The binder covers a patch of AF_0556, a putative sulfur carrier protein from Archaeoglobus fulgidus, where an exposed loop meets a helical surface. The loop presents a tyrosine, a cysteine and a proline, along with backbone groups available for hydrogen bonding. Beside it, the helices display a tryptophan and several aliphatic side chains, bordered by charged residues.

The target sequence is: MVVVDARGSYCPGPLMEMIKTLKQVEVGEVVEVLSSDESSAKDIPEWVKKAGHELVEVKKEEDYWRIVVKKLK

The starting binder is a nanobody of 126 residues, numbered sequentially rather than by an antibody scheme: QVQLVESGGGLVQAGGSLRLSCAASGLDADEYMYAWFRRAPGKEREFVAAIIDAIGFTYYADSVKGRFTISRDHAKNTVSLQMNSLRPEDTAVYYCAAISLNYAHDRRNENLYDYWGQGTRVTVSA

Computed backbone of the complex, before any changes:
Amino acid sequence: MVVVDARGSYCPGPLMEMIKTLKQVEVGEVVEVLSSDESSAKDIPEWVKKAGHELVEVKKEEDYWRIVVKKLK
Amino acid sequence: QVQLVESGGGLVQAGGSLRLSCAASGLDADEYMYAWFRRAPGKEREFVAAIIDAIGFTYYADSVKGRFTISRDHAKNTVSLQMNSLRPEDTAVYYCAAISLNYAHDRRNENLYDYWGQGTRVTVSA
Repeated sequence: MVVVDARGSYCPGPLMEMIKTLKQVEVGEVVEVLSSDESSAKDIPEWVKKAGHELVEVKKEEDYWRIVVKKLK
Repeated sequence: QVQLVESGGGLVQAGGSLRLSCAASGLDADEYMYAWFRRAPGKEREFVAAIIDAIGFTYYADSVKGRFTISRDHAKNTVSLQMNSLRPEDTAVYYCAAISLNYAHDRRNENLYDYWGQGTRVTVSA
């Protein structure tokens, strides 16, 4: 599992970092994105579904979002 | 050569509508996020809305959400801001701006944007 800690960025920053990471990993790899921007809980799941990957988890922690994605292609 | 040129500003009564346009030239739209900012008299410039053309995502400041719509016309290479239900506090000079997606770390941070238009004035009367 690869962790993308984008806390400290604001949308579209976390999405863009996740996309860069997904291009660098193999199919089947799991990527965890951490974001302080609540907009990430909307735009990341939407992009993941359109791109044909698996949205594994979207969880609100105390002061950030944790979003887990599995690369399918 | 990059140019951003705003148009569509003017005087409108509260509750009315205006549509601003930003003609963009010299940029590959797929590599940029476009935004509108505004500066009210005596205030600092603030974020209004943004669009990432390549994926069709839009973002709005809370103060304009539900009233303003940002969109893009691919054929004309323009970015538009449809402003509905205008209020006197929407009175400002509106600026079109663009930033490379490689550096779009915070849509609200005006200091990250590389290109700016001259601004178009919107006055909303009571």

In the binder's CDR2, Ile55 and Phe57 lie against target Trp47, while Tyr59 hydrogen-bonds to target Asp43. Binder Met33, Ile52, Tyr59 and Ala104 surround target Pro12. CDR3 follows the target loop, with Ala104, His105 and Arg107 pairing backbone to backbone with target Gly13, Tyr10 and Cys11, respectively.

These structures and the binding effects that follow, however plausible, are computed rather than measured. Each variant is built on the running best, initially the starting design, and compared with it.

The model says D106H greatly weakens the interface with the target. Binder Asp106 rests against target Tyr10, but with histidine there the complex cannot be placed reliably. The small, acidic aspartate may help shape CDR3, although no new contacts are available to check this. The change is dropped.

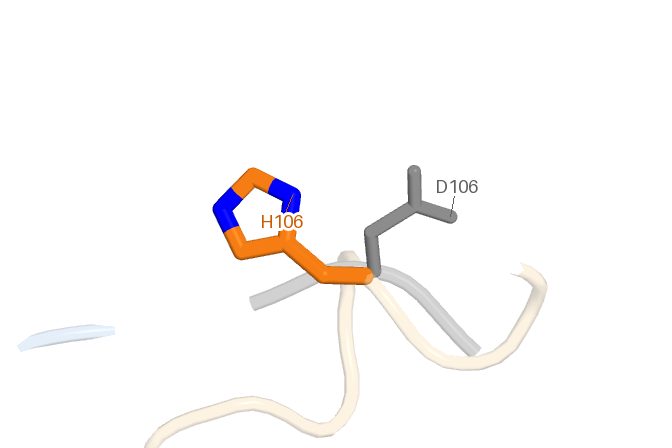
D106H is shown with the old side chain in gray and the new in orange; target residues, blue in other close-ups, are too distant to be drawn. These views use one predicted model apiece and draw its polar contacts as dashes; the discussion ignores those that don't recur across predictions.

The D106H+R107M variant, set against the running best, is predicted to bind far worse. Binder Arg107 originally hydrogen-bonds to target Cys11 and forms a salt bridge with target Asp37, whereas the variant has no dependable binding geometry. Since D106H alone does similar damage, this says little about methionine.

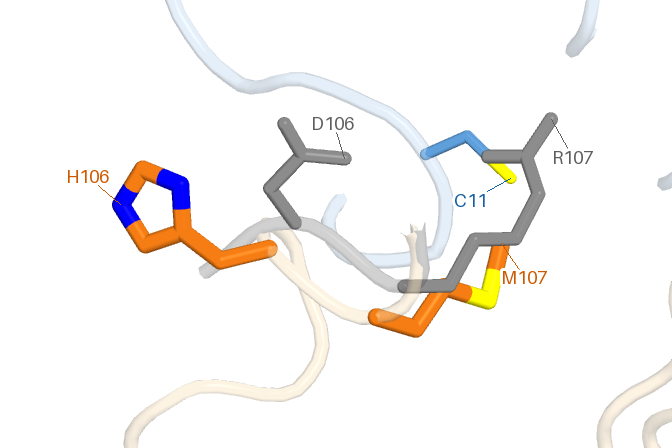
D106H+R107M is shown beside target Cys11.

With H105N+R108F, the binder appears in the model to hold the target more tightly. Binder Asn105 keeps histidine's backbone hydrogen bond to target Tyr10, and Phe108 replaces arginine against that same tyrosine. Two aromatic rings may pack more favorably, but the contacts do not clearly explain the gain, and binder Arg107 even loses its backbone pairing with target Cys11. Both changes enter the running best.

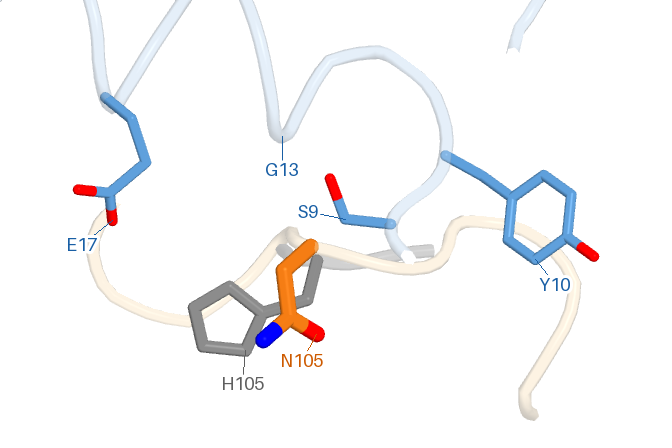
H105N is shown with target Ser9, Tyr10, Gly13 and Glu17.

For G56E+R107M, the takeaway is that predicted binding holds about steady. Where binder Gly56 has no lasting contact, Glu56 lies against target Lys50 and bonds to it through the backbone. Binder Met107 gives up the salt bridge but reaches target Pro12, while binder Phe57 loses target Glu46 and Trp47. Gains and losses may cancel, and neither change is kept.

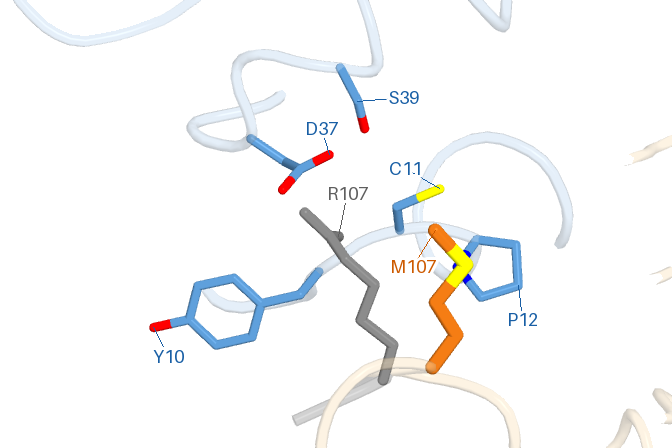
R107M is shown with target Tyr10, Cys11, Pro12, Asp37 and Ser39.

The model says F57M+N102D strengthens the interface. Binder Met57 covers target Asp43, Glu46 and Trp47 as phenylalanine does, while contact with target Leu15 passes to binder Ile55. The backbone of binder Gly56 now bonds to target Lys50. Binder Asp102 just grazes target Lys20, where asparagine has no steady partner. A flexible side chain may settle better against the helix, and the added negative charge may suit the lysine, but their effects cannot be separated. Both are carried forward.

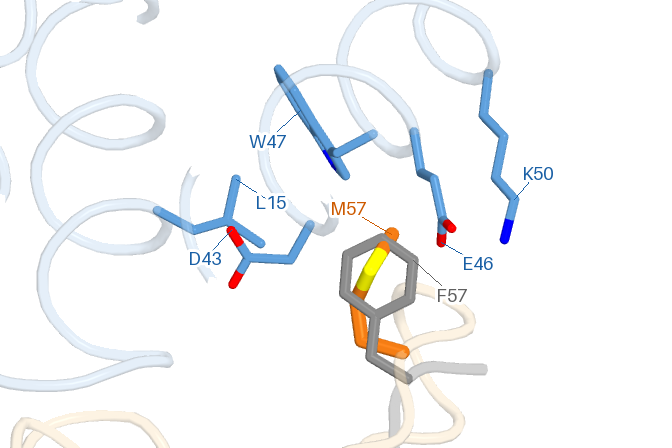
F57M is shown with target Leu15, Asp43, Glu46, Trp47 and Lys50.

Compared with this new running best, G56W+D106W is judged worse in computed binding. Binder Trp56 keeps the backbone bond to target Lys50 and adds packing on Lys50 and Ala51. However, binder Trp106 only brushes the target loop where aspartate rests on Tyr10, and binder Met33 and Tyr59 leave target Pro12. The added bulk may shift the binder off the loop, and the pair is discarded.

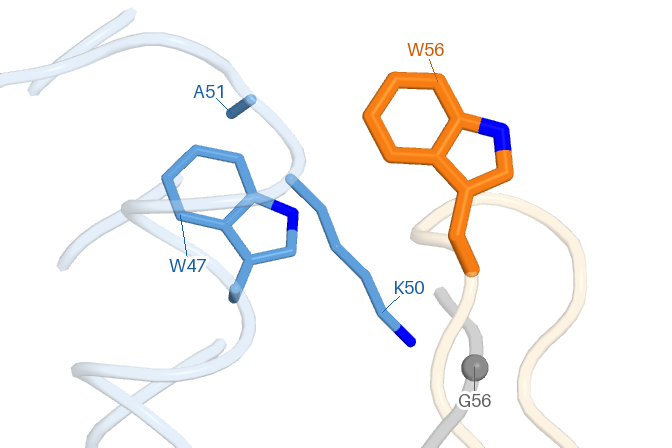
G56W is shown with target Trp47, Lys50 and Ala51.

With I55Y+R107F, the binder is expected to bind far less tightly. Binder Ile55 normally sits against target Leu15 and Trp47, and Arg107 engages target Cys11, Asp37 and Ser39. No reliable arrangement emerges with the two aromatic replacements. Either ring might be too bulky for its site, and neither is retained.

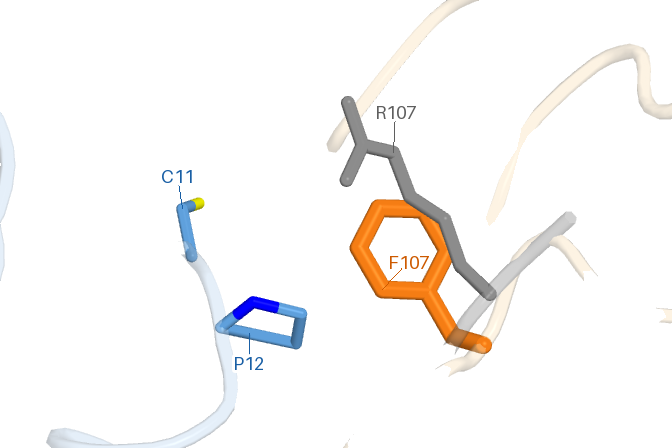
R107F is shown beside target Cys11 and Pro12.

The takeaway for M57N is that predicted binding deteriorates sharply. Binder Asn57 hydrogen-bonds to the backbone of target Asp43 but loses methionine's packing on target Asp43, Glu46 and Trp47. Its neighbors Ile55 and Gly56 also let go of target Leu15 and Lys50. A short polar side chain seems a poor substitute for nonpolar coverage here, so Met57 stays.

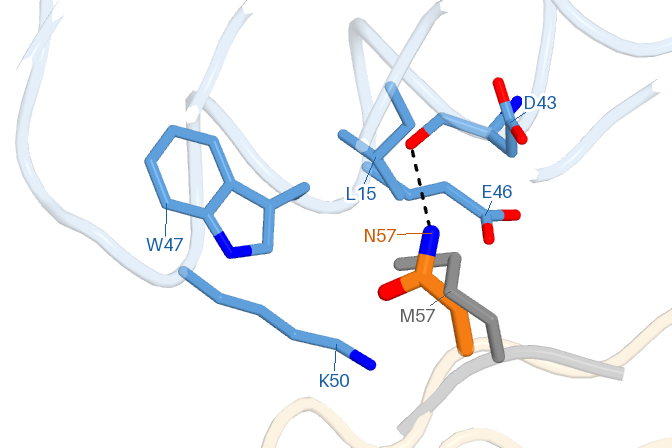
M57N is shown among target Leu15, Asp43, Glu46, Trp47 and Lys50.

According to the model, M57Y+N105S greatly weakens the interface. Binder Ser105 preserves the backbone bond to target Tyr10. Binder Tyr57 touches target Leu15 and Asp43 and hydrogen-bonds to the helix backbone, but neither it nor Ile55 still packs against target Trp47. Since phenylalanine is tolerated at 57, the hydroxyl may be pulling the ring out of place, though serine could also contribute. The pair is dropped.

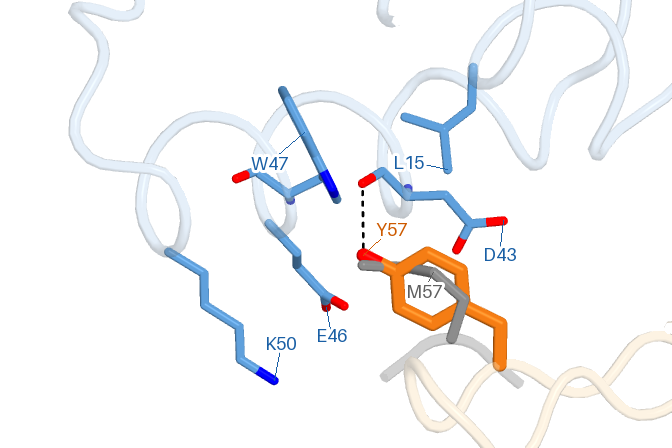
M57Y is shown with target Leu15, Asp43, Glu46, Trp47 and Lys50.

The N105A+F108A variant is judged roughly equivalent to the running best in predicted binding. Binder Ala105 still pairs with the backbone of target Tyr10, an interaction that needs no particular side chain. Ala108 loses phenylalanine's contact with that tyrosine, and binder Arg107 loses its salt bridge. New contacts from binder Ile55 to target Ile19 and binder Leu101 to target Met16 may compensate. Neither original side chain seems essential, but the running best stands.

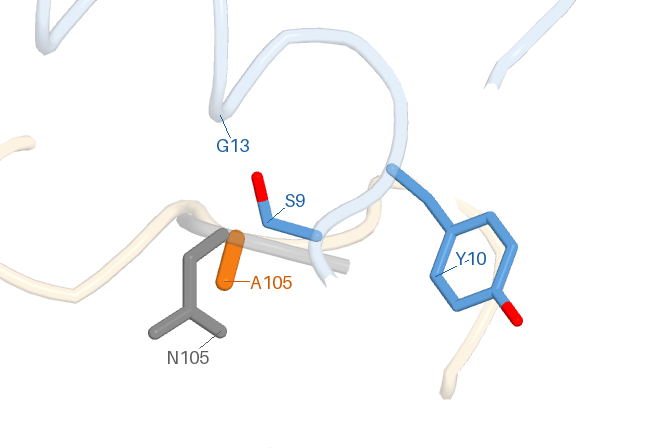
N105A is shown with target Ser9, Tyr10 and Gly13.

With I52L+Y59Q, the modelled binder holds the target much less tightly. Binder Ile52 and Tyr59 both press on target Pro12, and the tyrosine also contacts target Cys11 and Asp43. The variant yields no trustworthy complex and is set aside. Altered branching at 52, loss of the ring at 59, or both may spoil the fit around the proline.

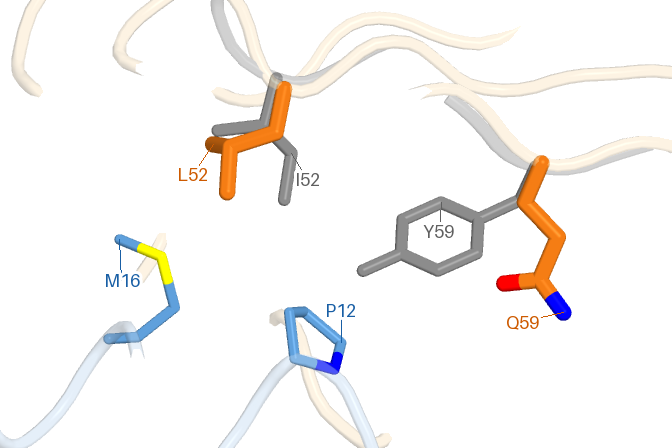
I52L+Y59Q is shown with target Pro12 and Met16.

For R107Q, the prediction is that binding holds about steady. Binder Gln107 keeps the packing and backbone pairing with target Cys11, while giving up arginine's salt bridge to target Asp37 and hydrogen bond to target Ser39. Those polar links appear dispensable, perhaps because they barely repay the cost of displacing water. Arginine remains in the running best.

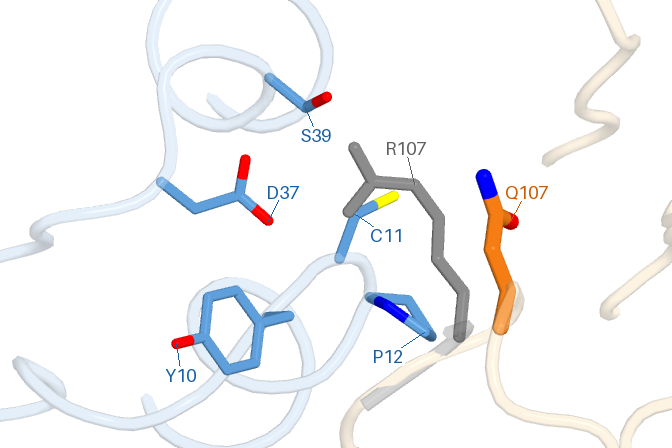
R107Q is shown with target Tyr10, Cys11, Pro12, Asp37 and Ser39.

The model says M57R severely weakens the interface. Binder Met57 lies against acidic target Asp43 and Glu46, which might seem to invite a positive charge, yet arginine produces no credible placement and is not kept. Together with M57N, this suggests that the site, which includes target Trp47, prefers a nonpolar occupant.

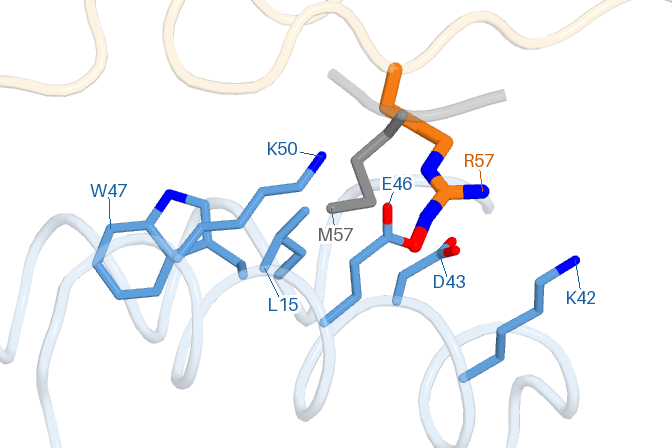
M57R is shown with target Leu15, Lys42, Asp43, Glu46, Trp47 and Lys50.

Weighed against the running best, I55Q+Y59L is predicted to bind far worse. Glutamine puts a polar group where binder Ile55 meets target Leu15 and Trp47. Leucine removes the ring of binder Tyr59 from target Pro12 and cannot hydrogen-bond to target Asp43. Either loss could matter, but the resulting structure is too uncertain to tell. Both changes are discarded.

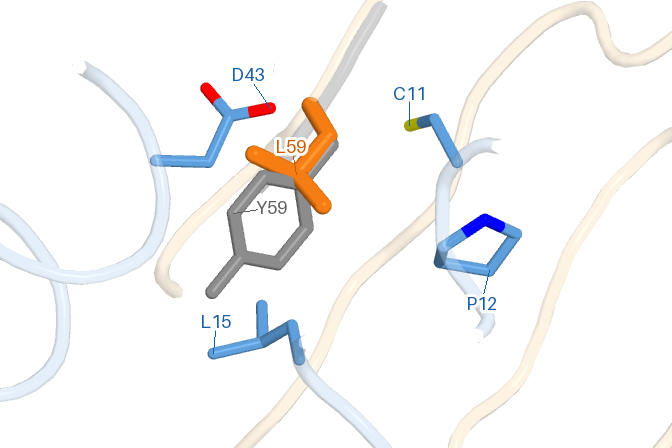
Y59L is shown with target Cys11, Pro12, Leu15 and Asp43.

With R107M alone, the binder is predicted to bind more tightly. Binder Met107 retains the backbone pairing and packing with target Cys11, and trades arginine's polar links for contact with target Pro12. Binder Ile55 and Leu101 also gain target Ile19 and Met16, but they do so with R107Q too, making the nonpolar fit against the proline the likelier explanation. This variant becomes the running best, showing that a change first seen in unproductive pairs can deserve its own test.

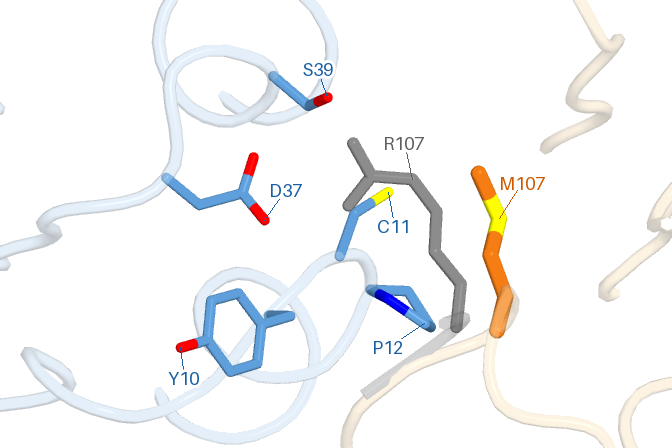
R107M is shown among target Tyr10, Cys11, Pro12, Asp37 and Ser39.

The takeaway for Y103N+D106H is a steep fall in predicted binding. Binder position 103 has no steady target contact with either side chain. His106 loses aspartate's contact with target Tyr10, and binder Met33 and Tyr59 come away from target Pro12. This agrees with the result for D106H alone, though Y103N may add to the harm. Neither is kept.

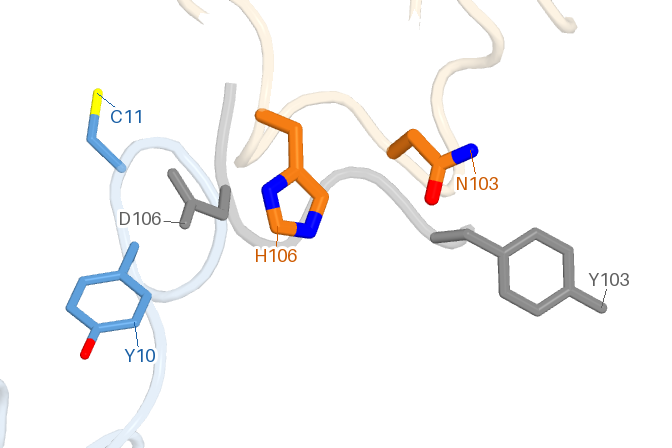
Y103N+D106H is shown with target Tyr10 and Cys11.

The model says N105H+M107L weakens the interface. Binder His105 keeps the backbone bond to target Tyr10, and Leu107 reproduces methionine's contacts with target Cys11 and Pro12, so the changed residues offer no direct explanation. Nearby, binder Ala104 loses its backbone bond to target Gly13, suggesting a subtle shift in CDR3. The running best is unchanged.

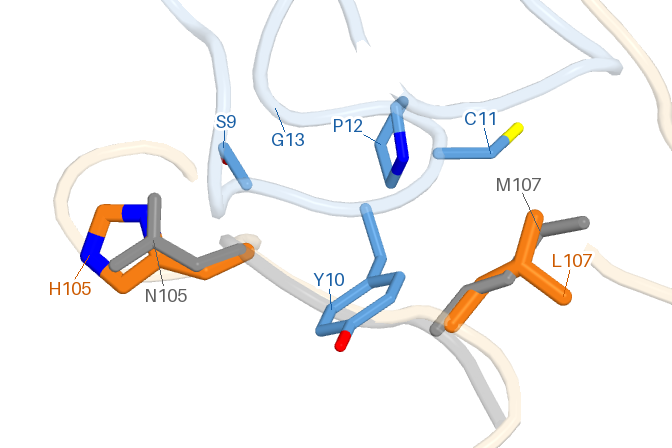
N105H+M107L is shown along target Ser9, Tyr10, Cys11, Pro12 and Gly13.

The G56E+D106H variant is judged far worse than the running best in computed binding. Binder Gly56 normally bonds to target Lys50 and Asp106 rests on target Tyr10, but the variant's contacts cannot be assigned with confidence. Histidine is the likelier cause, given its effect alone and the earlier neutral pair containing G56E. Both changes are dropped.

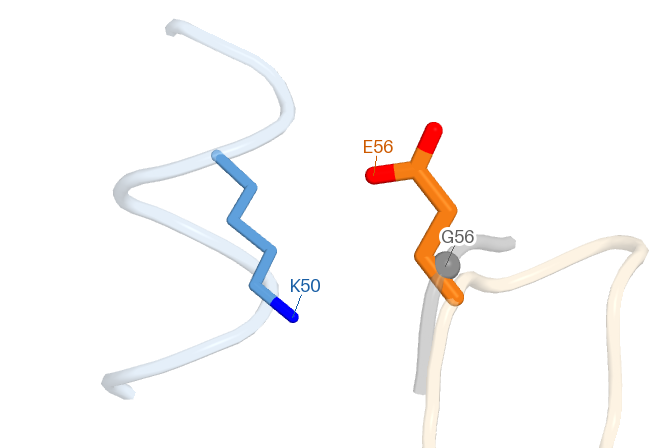
G56E is shown beside target Lys50.

With D106N+M107I, the binder appears in the model to bind less tightly. Binder Asn106 still rests on target Tyr10 and adds a backbone bond to target Cys11, while Ile107 keeps methionine's contacts. Yet binder Met33 and Tyr59 lose target Pro12, and binder Ile55 exchanges packing on target Trp47 for a backbone hydrogen bond. Removing the charge or introducing a branched side chain may tilt the binder, and the pair is not adopted.

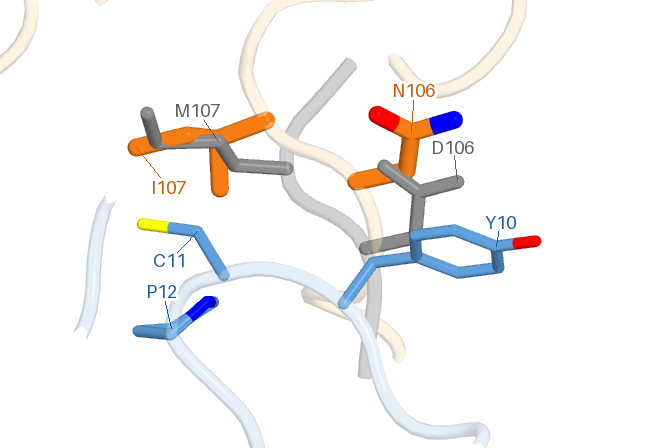
D106N+M107I is shown with target Tyr10, Cys11 and Pro12.

The best design overall carries F57M+N102D+H105N+R107M+R108F. It is predicted to bind far better than the starting nanobody, and its interface is modelled with confidence.

Its sequence is: QVQLVESGGGLVQAGGSLRLSCAASGLDADEYMYAWFRRAPGKEREFVAAIIDAIGMTYYADSVKGRFTISRDHAKNTVSLQMNSLRPEDTAVYYCAAISLDYANDMFNENLYDYWGQGTRVTVSA

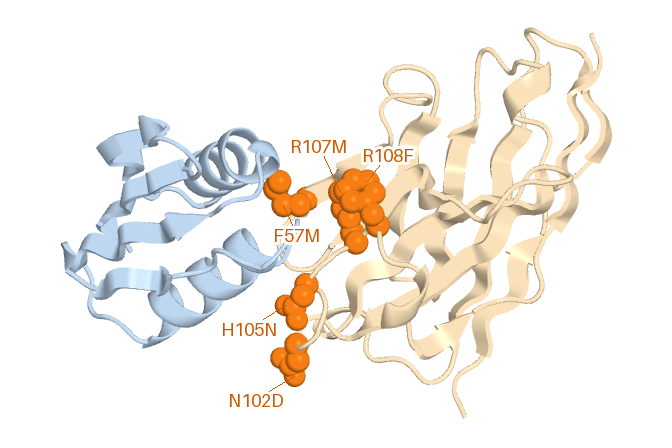
The final complex is shown with the target in pale blue, the binder in pale orange and the side chains that differ from the start as orange spheres.

The predictions favor a binder that pairs with the backbone of the target loop and encloses its proline. Binder positions 104, 105 and 107 supply the backbone hydrogen bonds, while Met33, Ile52, Tyr59, Ala104 and Met107 surround target Pro12. At 107, flexible, nonpolar methionine is preferred to arginine despite the lost salt bridge. Binder positions 105 and 108 are more forgiving and together accept alanine.

On the helical surface, the predictions favor nonpolar side chains at binder positions 55 and 57 over target Leu15, Ile19 and Trp47, with binder Tyr59 linking the loop to target Asp43. The evidence for keeping Ile52, Ile55 and Tyr59 comes only from paired changes. Asparagine and arginine at binder position 57 are best avoided, and probably tyrosine too. Binder Asp106 is worth preserving despite its modest contact, since every variant replacing it is predicted to bind worse, although only histidine is tested alone. Extra hydrogen bonds are not expected to make up for lost packing around target Pro12 and Trp47.